Side-chain changes in a minibinder against a DUF3105 domain-containing protein

Target, from Planctomycetota: MRRWMLFLALASNVPACTAEEEAGPYVDPDIETFPAEASRQVPVGTPTVYNTDPPTSGMQYPVPQAGGFYTNNIAAGFLVHSLERGGVVVYYDANYVAPADLDRLRDLAAEHPGDSAQVVVVPRSDATFPIILTAWTHRLRLTLYDPGRVEGFLALFLGQGPEHS

Starting binder, 86 residues: MSRLEIFAEALADAFARSDPDTYYIVEVLADEDDPSDYTEIIVRGGKFYDSDGNELYLDDLKEIFKEFGPEGLEYYEEFLERLERR

In silico complex, binder last:
């Protein structure tokens, strides 16, 4: 029973710093929530229209984008289908994200492959918010990569899309 | 209805619905077999922007339509007609 028992907890038998630091997932106060746009599957190549940037719901192509780390742009129709399947899309601006953080994003995508509850990492230019996460009807914009905030977003939304098929 | 006709209609409708606080993203694939080969236009406050936030004027939009091939100019003219009805 060492000096760290003096964490100002007066003679408490219960350690003050046990696993109770977080009773449930942290809800990042910067998470934005939007009304769902009409979910409609359209043929690949059909023009799509969305009310959020990046898109968070709405029109989609019949095939979702598979989980992975991409260096090419991906049309929103594929990405919105991934969101509907409970996927999360992570947008990165390679000009403003450190190489070590890009490696973390590669690892994150590799941990969540497939066509549902996947992580899809795609490039997007945004000097103000070099990291943006989306889930069905949700967006989190970050000024830098923050592993705790990214993991918190995934804990809330990965696997939680409407899953209509 | 062709992809370019749908695109012209969607772009004009987005313009008519937009205001300073409401915007639309209109996307169209340049190549249906390449998910990465698309054009994205942001419509907000009666203005058009590219994905980098640069304002697009009618001459820029005309060039975008022309990139889809010789029919592109006809659909640009249709877009202009729809835009003027607003």
């Amino acid at each position: 029973m060492r000096r760290w028992m003096l964490f100002l907890a007066l003679a408490s038998n219960v350690p003050a710093c046990t696993a109770e630091e977080e009773a449930g997932p942290y809800v990042d106060p910067d998470i934005e929530t939007f009304p769902a746009e009409a979910s409609r599957q359209v043929p690949v190549g059909t023009p799509t229209v969305y009310n959020t940037d990046p898109p968070t719901s709405g029109m989609q192509y019949p095939v979702p984008q598979a989980g992975g780390f991409y260096t090419n742009n991906i049309a929103a129709g594929f990405l919105v289908h991934s969101l509907e399947r409970g996927g999360v899309v992570v947008y990165y601006d390679a000009n403003y994200v450190a190489p070590a953080d890009l490696d973390r994003l590669r690892d994150l995508a590799a941990e969540h492959p497939g066509d549902s509850a996947q992580v899809v990492v795609v490039p997007r230019s945004d000097a103000t918010f070099p990291i943006i996460l989306t889930a069905w009807t949700h967006r989190l914009r970050l000024t830098l990569y923050d592993p705790g905030r990214v993991e918190g977003f995934l804990a809330l939304f990965l696997g939680q899309g409407p899953e209509h098929s | 209805m062709s992809r370019l006709e749908i695109f012209a209609e969607a772009l004009a409708d987005a313009f008519a619905r937009s205001d300073p606080d409401t915007y639309y993203i209109v996307e169209v694939l340049a190549d249906e077999d390449d998910p990465s080969d698309y054009t994205e236009i942001i419509v907000r406050g009666g203005k058009f922007y590219d994905s980098d936030g640069n304002e697009l004027y009618l001459d820029d939009l005309k060039e975008i339509f022309k990139e889809f091939g010789p029919e592109g100019l006809e659909y640009y003219e249709e877009f202009l007609e729809r835009l003027e009805r607003r």

The site centres on the target's Thr48–Tyr50 strand, its flanking loops and a short helix at Ala76–Phe78. The binder pairs its first strand with the target's, while its first helix lies against target Gly45 and Pro47. All structures and outcomes here are model predictions, untested by experiment. Each variant is compared with the parent sequence, the best design up to that point.

1. The changes are p.Arg3Lys and p.Tyr38Phe. Binder Arg3, in the first helix, touches target Gly45; Tyr38, in the second strand, rests on target Asn73–Ala75. Carrying both, the binder is greatly improved in predicted binding and becomes the parent sequence. Both positions keep their partners, and binder Leu29, Glu32 and Pro35 gain contacts. A ring without a hydroxyl may suit this patch, although neither change is isolated.

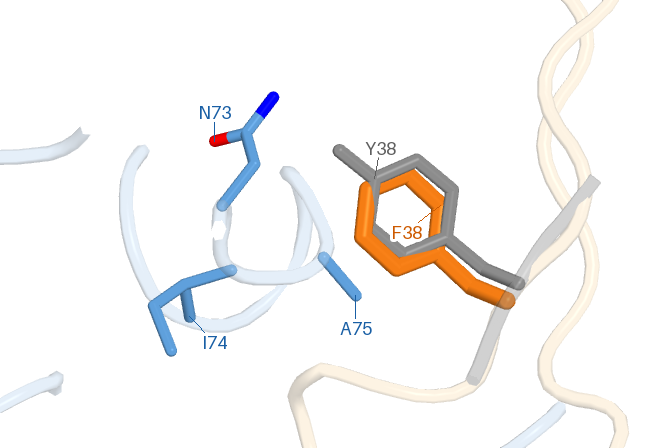
The p.Tyr38Phe change beside target Asn73–Ala75, with the old side chain gray, the new one orange and target residues blue. Here and below, any dashes link polar atoms that lie close in one sampled model; only those that persist from model to model count as bonds in the text.

2. This variant combines p.Tyr24Leu, p.Val26Thr, p.Glu27His and p.Asp52Glu. In the binder's first strand, Tyr24 touches target Val49 and Asn51, Val26 touches Val49, and Glu27 hydrogen-bonds to the Thr48 and Ala76 backbones. Binder Asp52 grazes target Ser125. Bearing these substitutions, the binder is predicted to bind much less strongly. No reliable complex emerges, perhaps because three changes disturb the pairing strand at once.

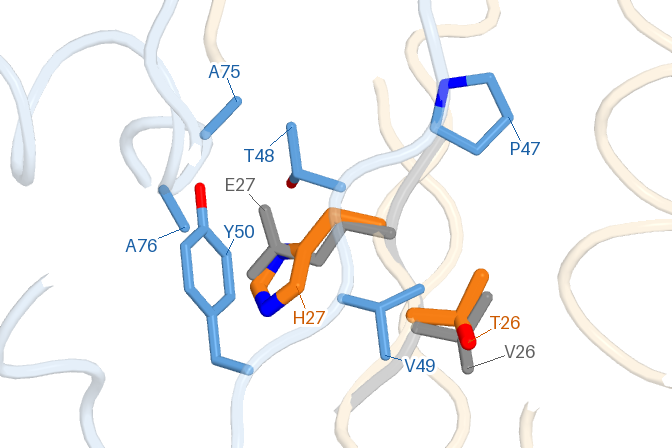
The p.Glu27His and p.Val26Thr changes near target Pro47–Tyr50, Ala75 and Ala76.

3. Here p.Lys3Tyr and p.Phe38Met replace the residues touching target Gly45 and Asn73–Ala75, respectively. The thing to know about this pair is that it greatly weakens the modelled interaction. The binder's placement becomes uncertain. Flexible methionine may replace a flat ring poorly, or tyrosine may crowd the target loop.

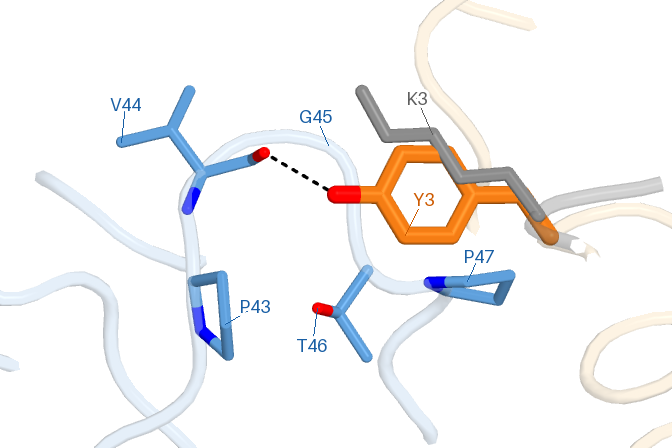
The p.Lys3Tyr change beside target Pro43–Pro47.

4. The same positions, facing target Gly45 and Asn73–Ala75, receive p.Lys3Glu and p.Phe38Leu. What these produce is far weaker predicted binding, again without a dependable pose. Hydrophobicity alone may be insufficient at binder position 38, but the charge reversal at position 3 could also be responsible.

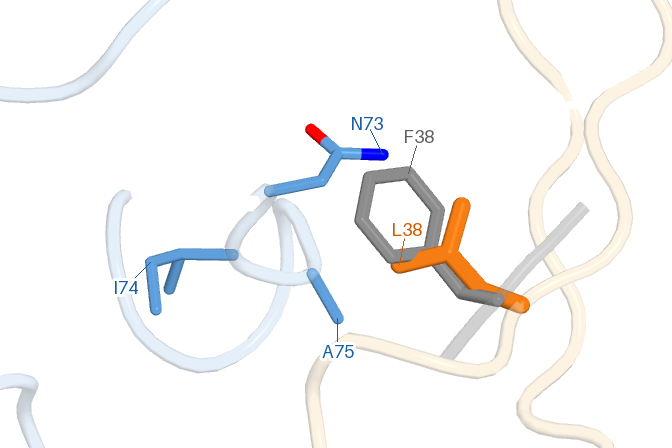
The p.Phe38Leu change beside target Asn73–Ala75.

5. The changes are p.Phe7Met and p.Ile25Tyr. Binder Phe7 lies on target Pro47, while Ile25 pairs with the backbone of target Tyr50 and touches Asp53. Carrying both, the binder is severely impaired in predicted binding and cannot be placed with confidence. Plausible causes are the loss of a ring against proline and excess bulk in the strand.

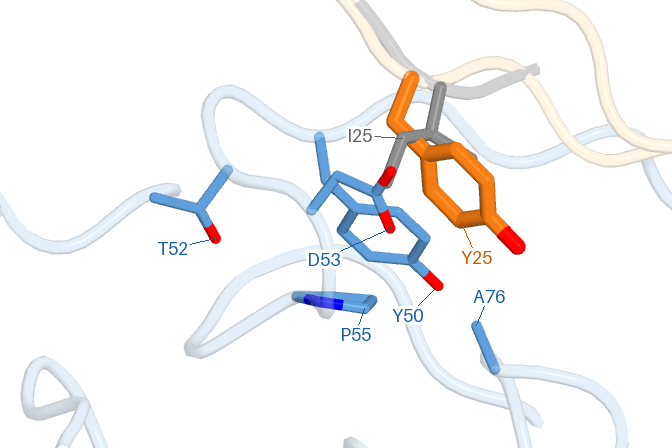
The p.Ile25Tyr change near target Tyr50, Thr52 and Asp53.

6. This variant combines p.Pro35Arg and p.Phe68Met. Binder Pro35, in a loop, touches target Ile74 and Phe78 and hydrogen-bonds backbone to backbone with Ala75; Phe68, in the second helix, has no stable partner. With these substitutions, the binder is expected to bind more strongly, and both are carried forward. Arg35 retains the contacts and adds hydrogen bonds to target Gln65 and the Pro64 backbone. Its reach offers a likely explanation, though Met68 could help indirectly.

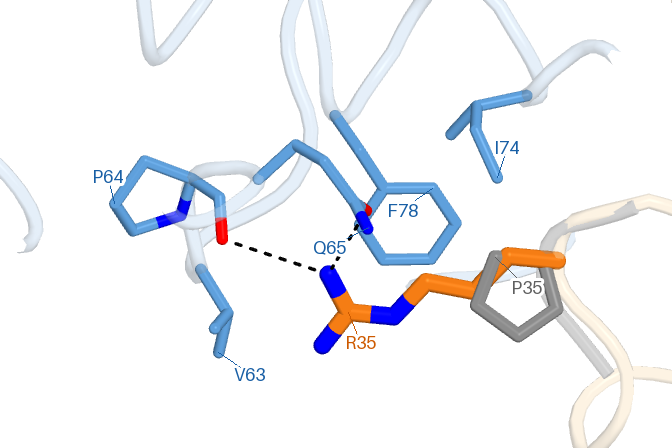
The p.Pro35Arg change near target Pro64, Gln65, Ile74 and Phe78.

7. Next, p.Phe7Asn and p.Tyr24Glu replace the rings on target Pro47 and on Val49 and Asn51, respectively. This pair greatly weakens the predicted interaction and leaves no credible pose. Polar side chains probably cover the nonpolar proline and valine poorly.

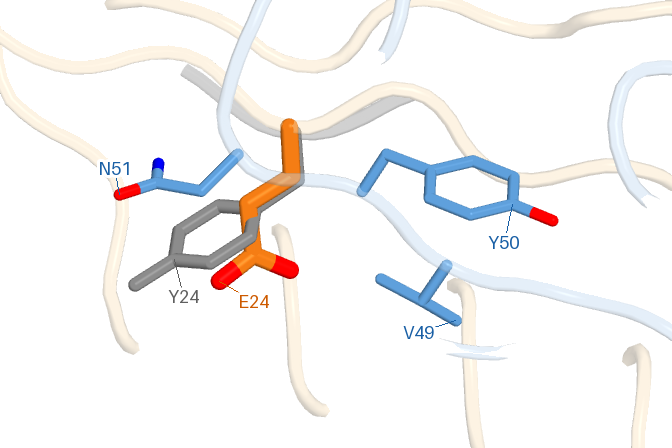
The p.Tyr24Glu change, laid onto the earlier design's pose, beside target Val49–Asn51.

8. The changes are p.Ile6Leu, p.Phe7Val, p.Arg35Glu and p.Phe38Ile. Binder Ile6 and Phe7 touch target Pro47, Arg35 hydrogen-bonds to Pro64, Gln65 and Ala75, and Phe38 covers Asn73–Ala75. What they produce is far weaker computed binding, with the pose unresolved. Two rings and arginine's hydrogen-bond donors vanish together, and any of these losses may matter.

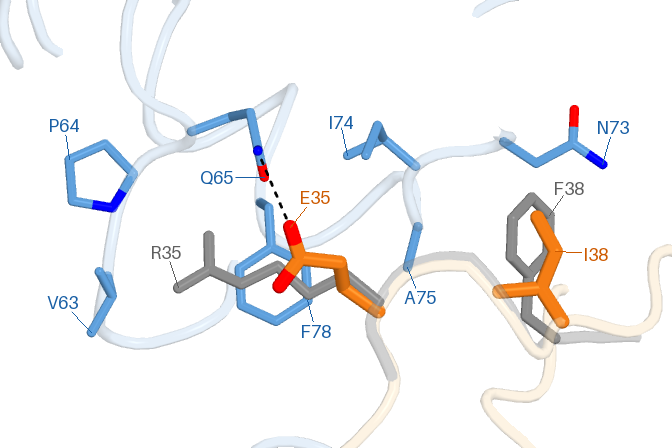
The p.Arg35Glu and p.Phe38Ile changes near target Val63–Gln65, Asn73–Ala75 and Phe78.

9. This variant combines p.Tyr24Phe and p.Phe79Leu. Binder Tyr24 touches target Val49 and Asn51; Phe79, in the third helix, makes no lasting contact. Carrying both, the binder is improved in predicted binding and becomes the parent sequence. Phe24 keeps both partners, and binder Ile6 gains target Thr46. The hydroxyl appears dispensable, but the contacts do little to explain the gain.

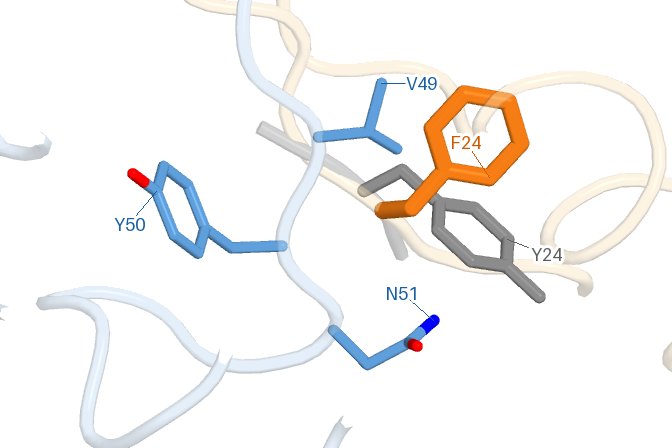
The p.Tyr24Phe change beside target Val49–Asn51.

10. The changes are p.Glu27Ala and p.Glu32Gln. Binder Glu27 pairs with target Thr48, touches Ala75 and Ala76, and hydrogen-bonds to the Ala76 backbone; Glu32, in a loop, touches Val44 and Gly45. Bearing these substitutions, the binder is predicted to bind much less strongly. Ala27 keeps only the strand pairing, and Gln32 merely brushes Val44. The carboxylate at position 27 may be an anchor, accepting a hydrogen bond at the start of the target's short helix.

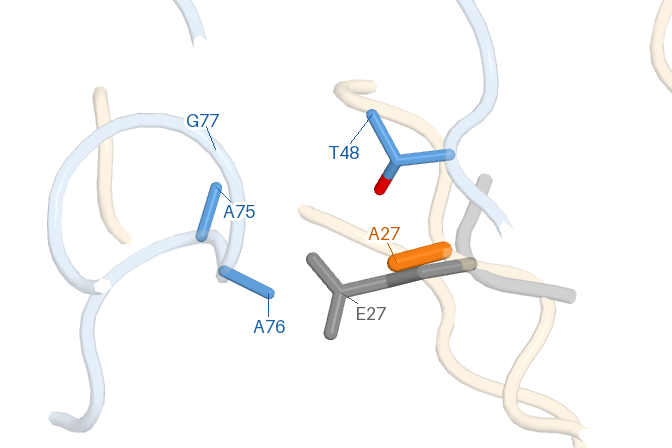
The p.Glu27Ala change near target Thr48 and Ala75–Gly77.

11. This variant combines p.Asp13Glu, p.Arg17Glu, p.Leu29Pro and p.Glu32Pro. In the binder's first helix, Asp13 has no steady partner and Arg17 hydrogen-bonds to target Asn51. Binder Leu29 touches target Tyr61, and Glu32 touches Val44 and Gly45. The set strengthens the modelled interaction, and all four changes are kept. Glu17 preserves the Asn51 bond, Pro29 lies on target Gly45–Pro47, and Pro32 retains Val44. Binder Tyr23 gains a hydrogen bond to target Asp53, while a few contacts elsewhere lapse. The prolines may stiffen this segment in a shape that fits the target loop.

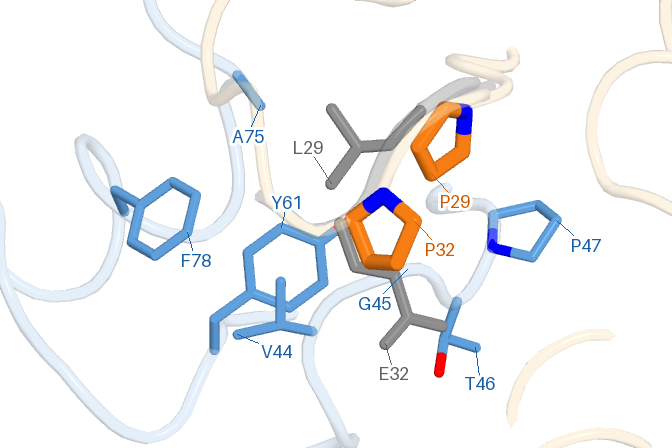
The p.Leu29Pro and p.Glu32Pro changes near target Val44–Pro47 and Tyr61.

12. The changes are p.Ile25Val, p.Glu27Ile, p.Arg35Asn and p.Glu40Tyr. Binder Ile25 and Glu27 pair with the target strand, Glu27 also bonds to Ala76, Arg35 bonds to Gln65, and Glu40 sits near the like-charged Asp53. What results is far weaker predicted binding. Strand pairing survives and both Val25 and Ile27 touch target Tyr50, but the Ala76 and Gln65 bonds disappear, as do those to Asn51 and Asp53. These losses probably outweigh any relief of charge repulsion.

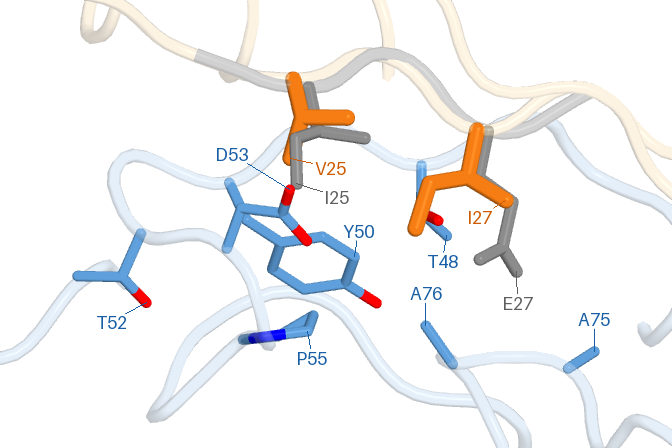
The p.Glu27Ile and p.Ile25Val changes near target Thr48, Tyr50, Asp53 and Ala76.

13. Here p.Phe24Trp and p.Phe65Leu replace the ring on target Val49 and a second-helix ring that now touches target Pro47. Carrying both, the binder is severely impaired in predicted binding. Trp24 spreads across target Val49–Asn51, yet Leu65 loses Pro47, and binder Leu11 and Glu17 lose Val49 and Asn51. The larger ring may displace its neighbours, or the uncovering of Pro47 may be the cost.

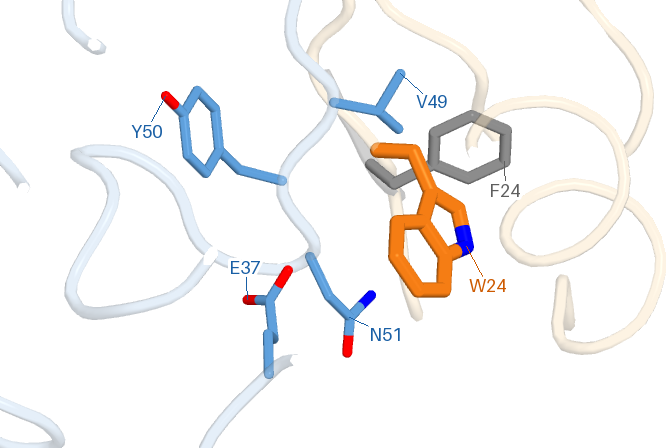
The p.Phe24Trp change near target Glu37 and Val49–Asn51.

14. The changes are p.Pro29Ile and p.Glu40Asp. Binder Pro29 lies on target Gly45–Pro47, and Glu40 is near Asp53. With these substitutions, the binder is expected to bind much less strongly. Ile29 keeps Gly45 but trades Thr46 and Pro47 for Tyr61 and Ala75, while Asp40 has no steady partner. The first helix also loses contacts, suggesting that proline helps seat the binder as a whole.

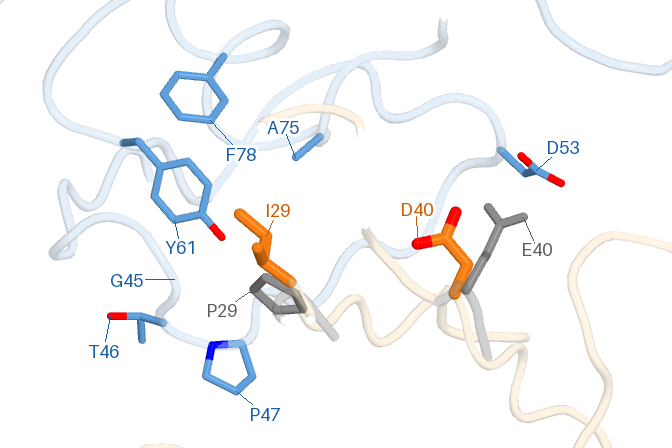
The p.Pro29Ile and p.Glu40Asp changes near target Gly45–Pro47, Asp53, Tyr61 and Ala75.

15. This variant combines p.Glu9Met and p.Ala10Met in the first helix. In the parent sequence, Glu9 forms a salt bridge with target Arg40, and Ala10 fits against target Val49 and Met59. The pair greatly weakens the predicted interaction. Neither methionine holds a contact, and binder Lys3, Ile6 and Glu17 also lose partners. Losing the charge, or adding bulk where alanine fits closely, probably shifts the helix.

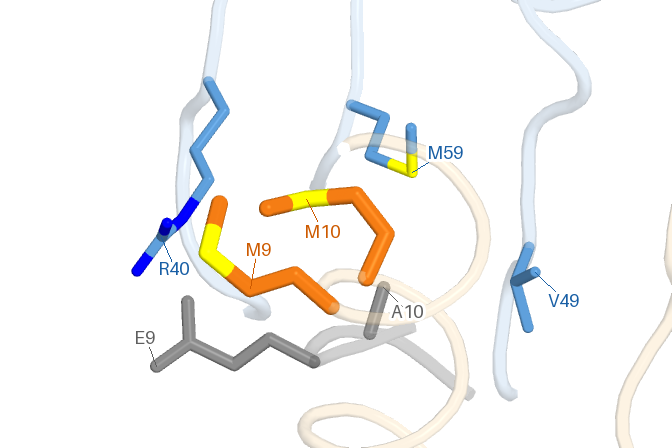
The p.Ala10Met and p.Glu9Met changes near target Arg40, Val49 and Met59.

The best design overall is variant 11, which also carries the changes of variants 1, 6 and 9 and is predicted to bind far better than the starting binder.

Final sequence: MSKLEIFAEALAEAFAESDPDTYFIVEVPADPDDRSDFTEIIVRGGKFYDSDGNELYLDDLKEIFKEMGPEGLEYYEELLERLERR

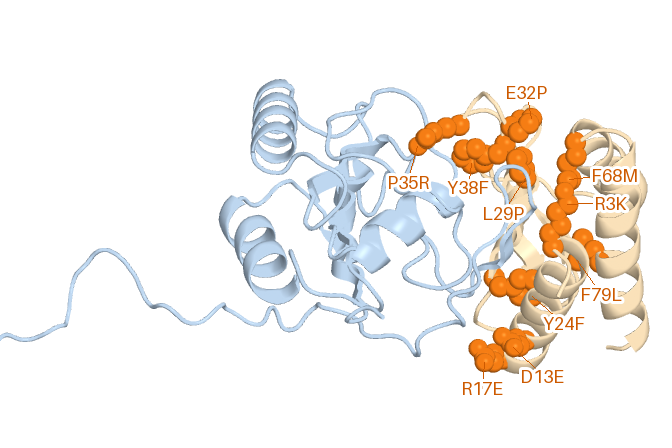
The final complex, with the target pale blue, the binder pale orange and side chains that differ from the start as orange spheres.

Because every variant changes several residues, the preferences at single positions remain inferences. The predictions favor a binder strand that pairs through Ile25 and Glu27 with target Tyr50 and Thr48, with glutamate at 27 also reaching the Ala76 backbone. Around it they favor nonpolar cover: binder Phe7, Phe65 and Pro29 on target Pro47, Phe24 and a small Ala10 on Val49, and Phe38 on Asn73–Ala75. At the rim they favor long polar side chains, with binder Glu9 meeting target Arg40, Glu17 meeting Asn51 and Arg35 meeting Gln65.

The predictions disfavor variants that replace the rings at binder positions 7, 24, 38 or 65 with aliphatic or polar groups, add bulk at 10, 24 or 25, or give up Glu27 or Pro29. Removing the like-charge contact between binder Glu40 and target Asp53 does not make up for such losses.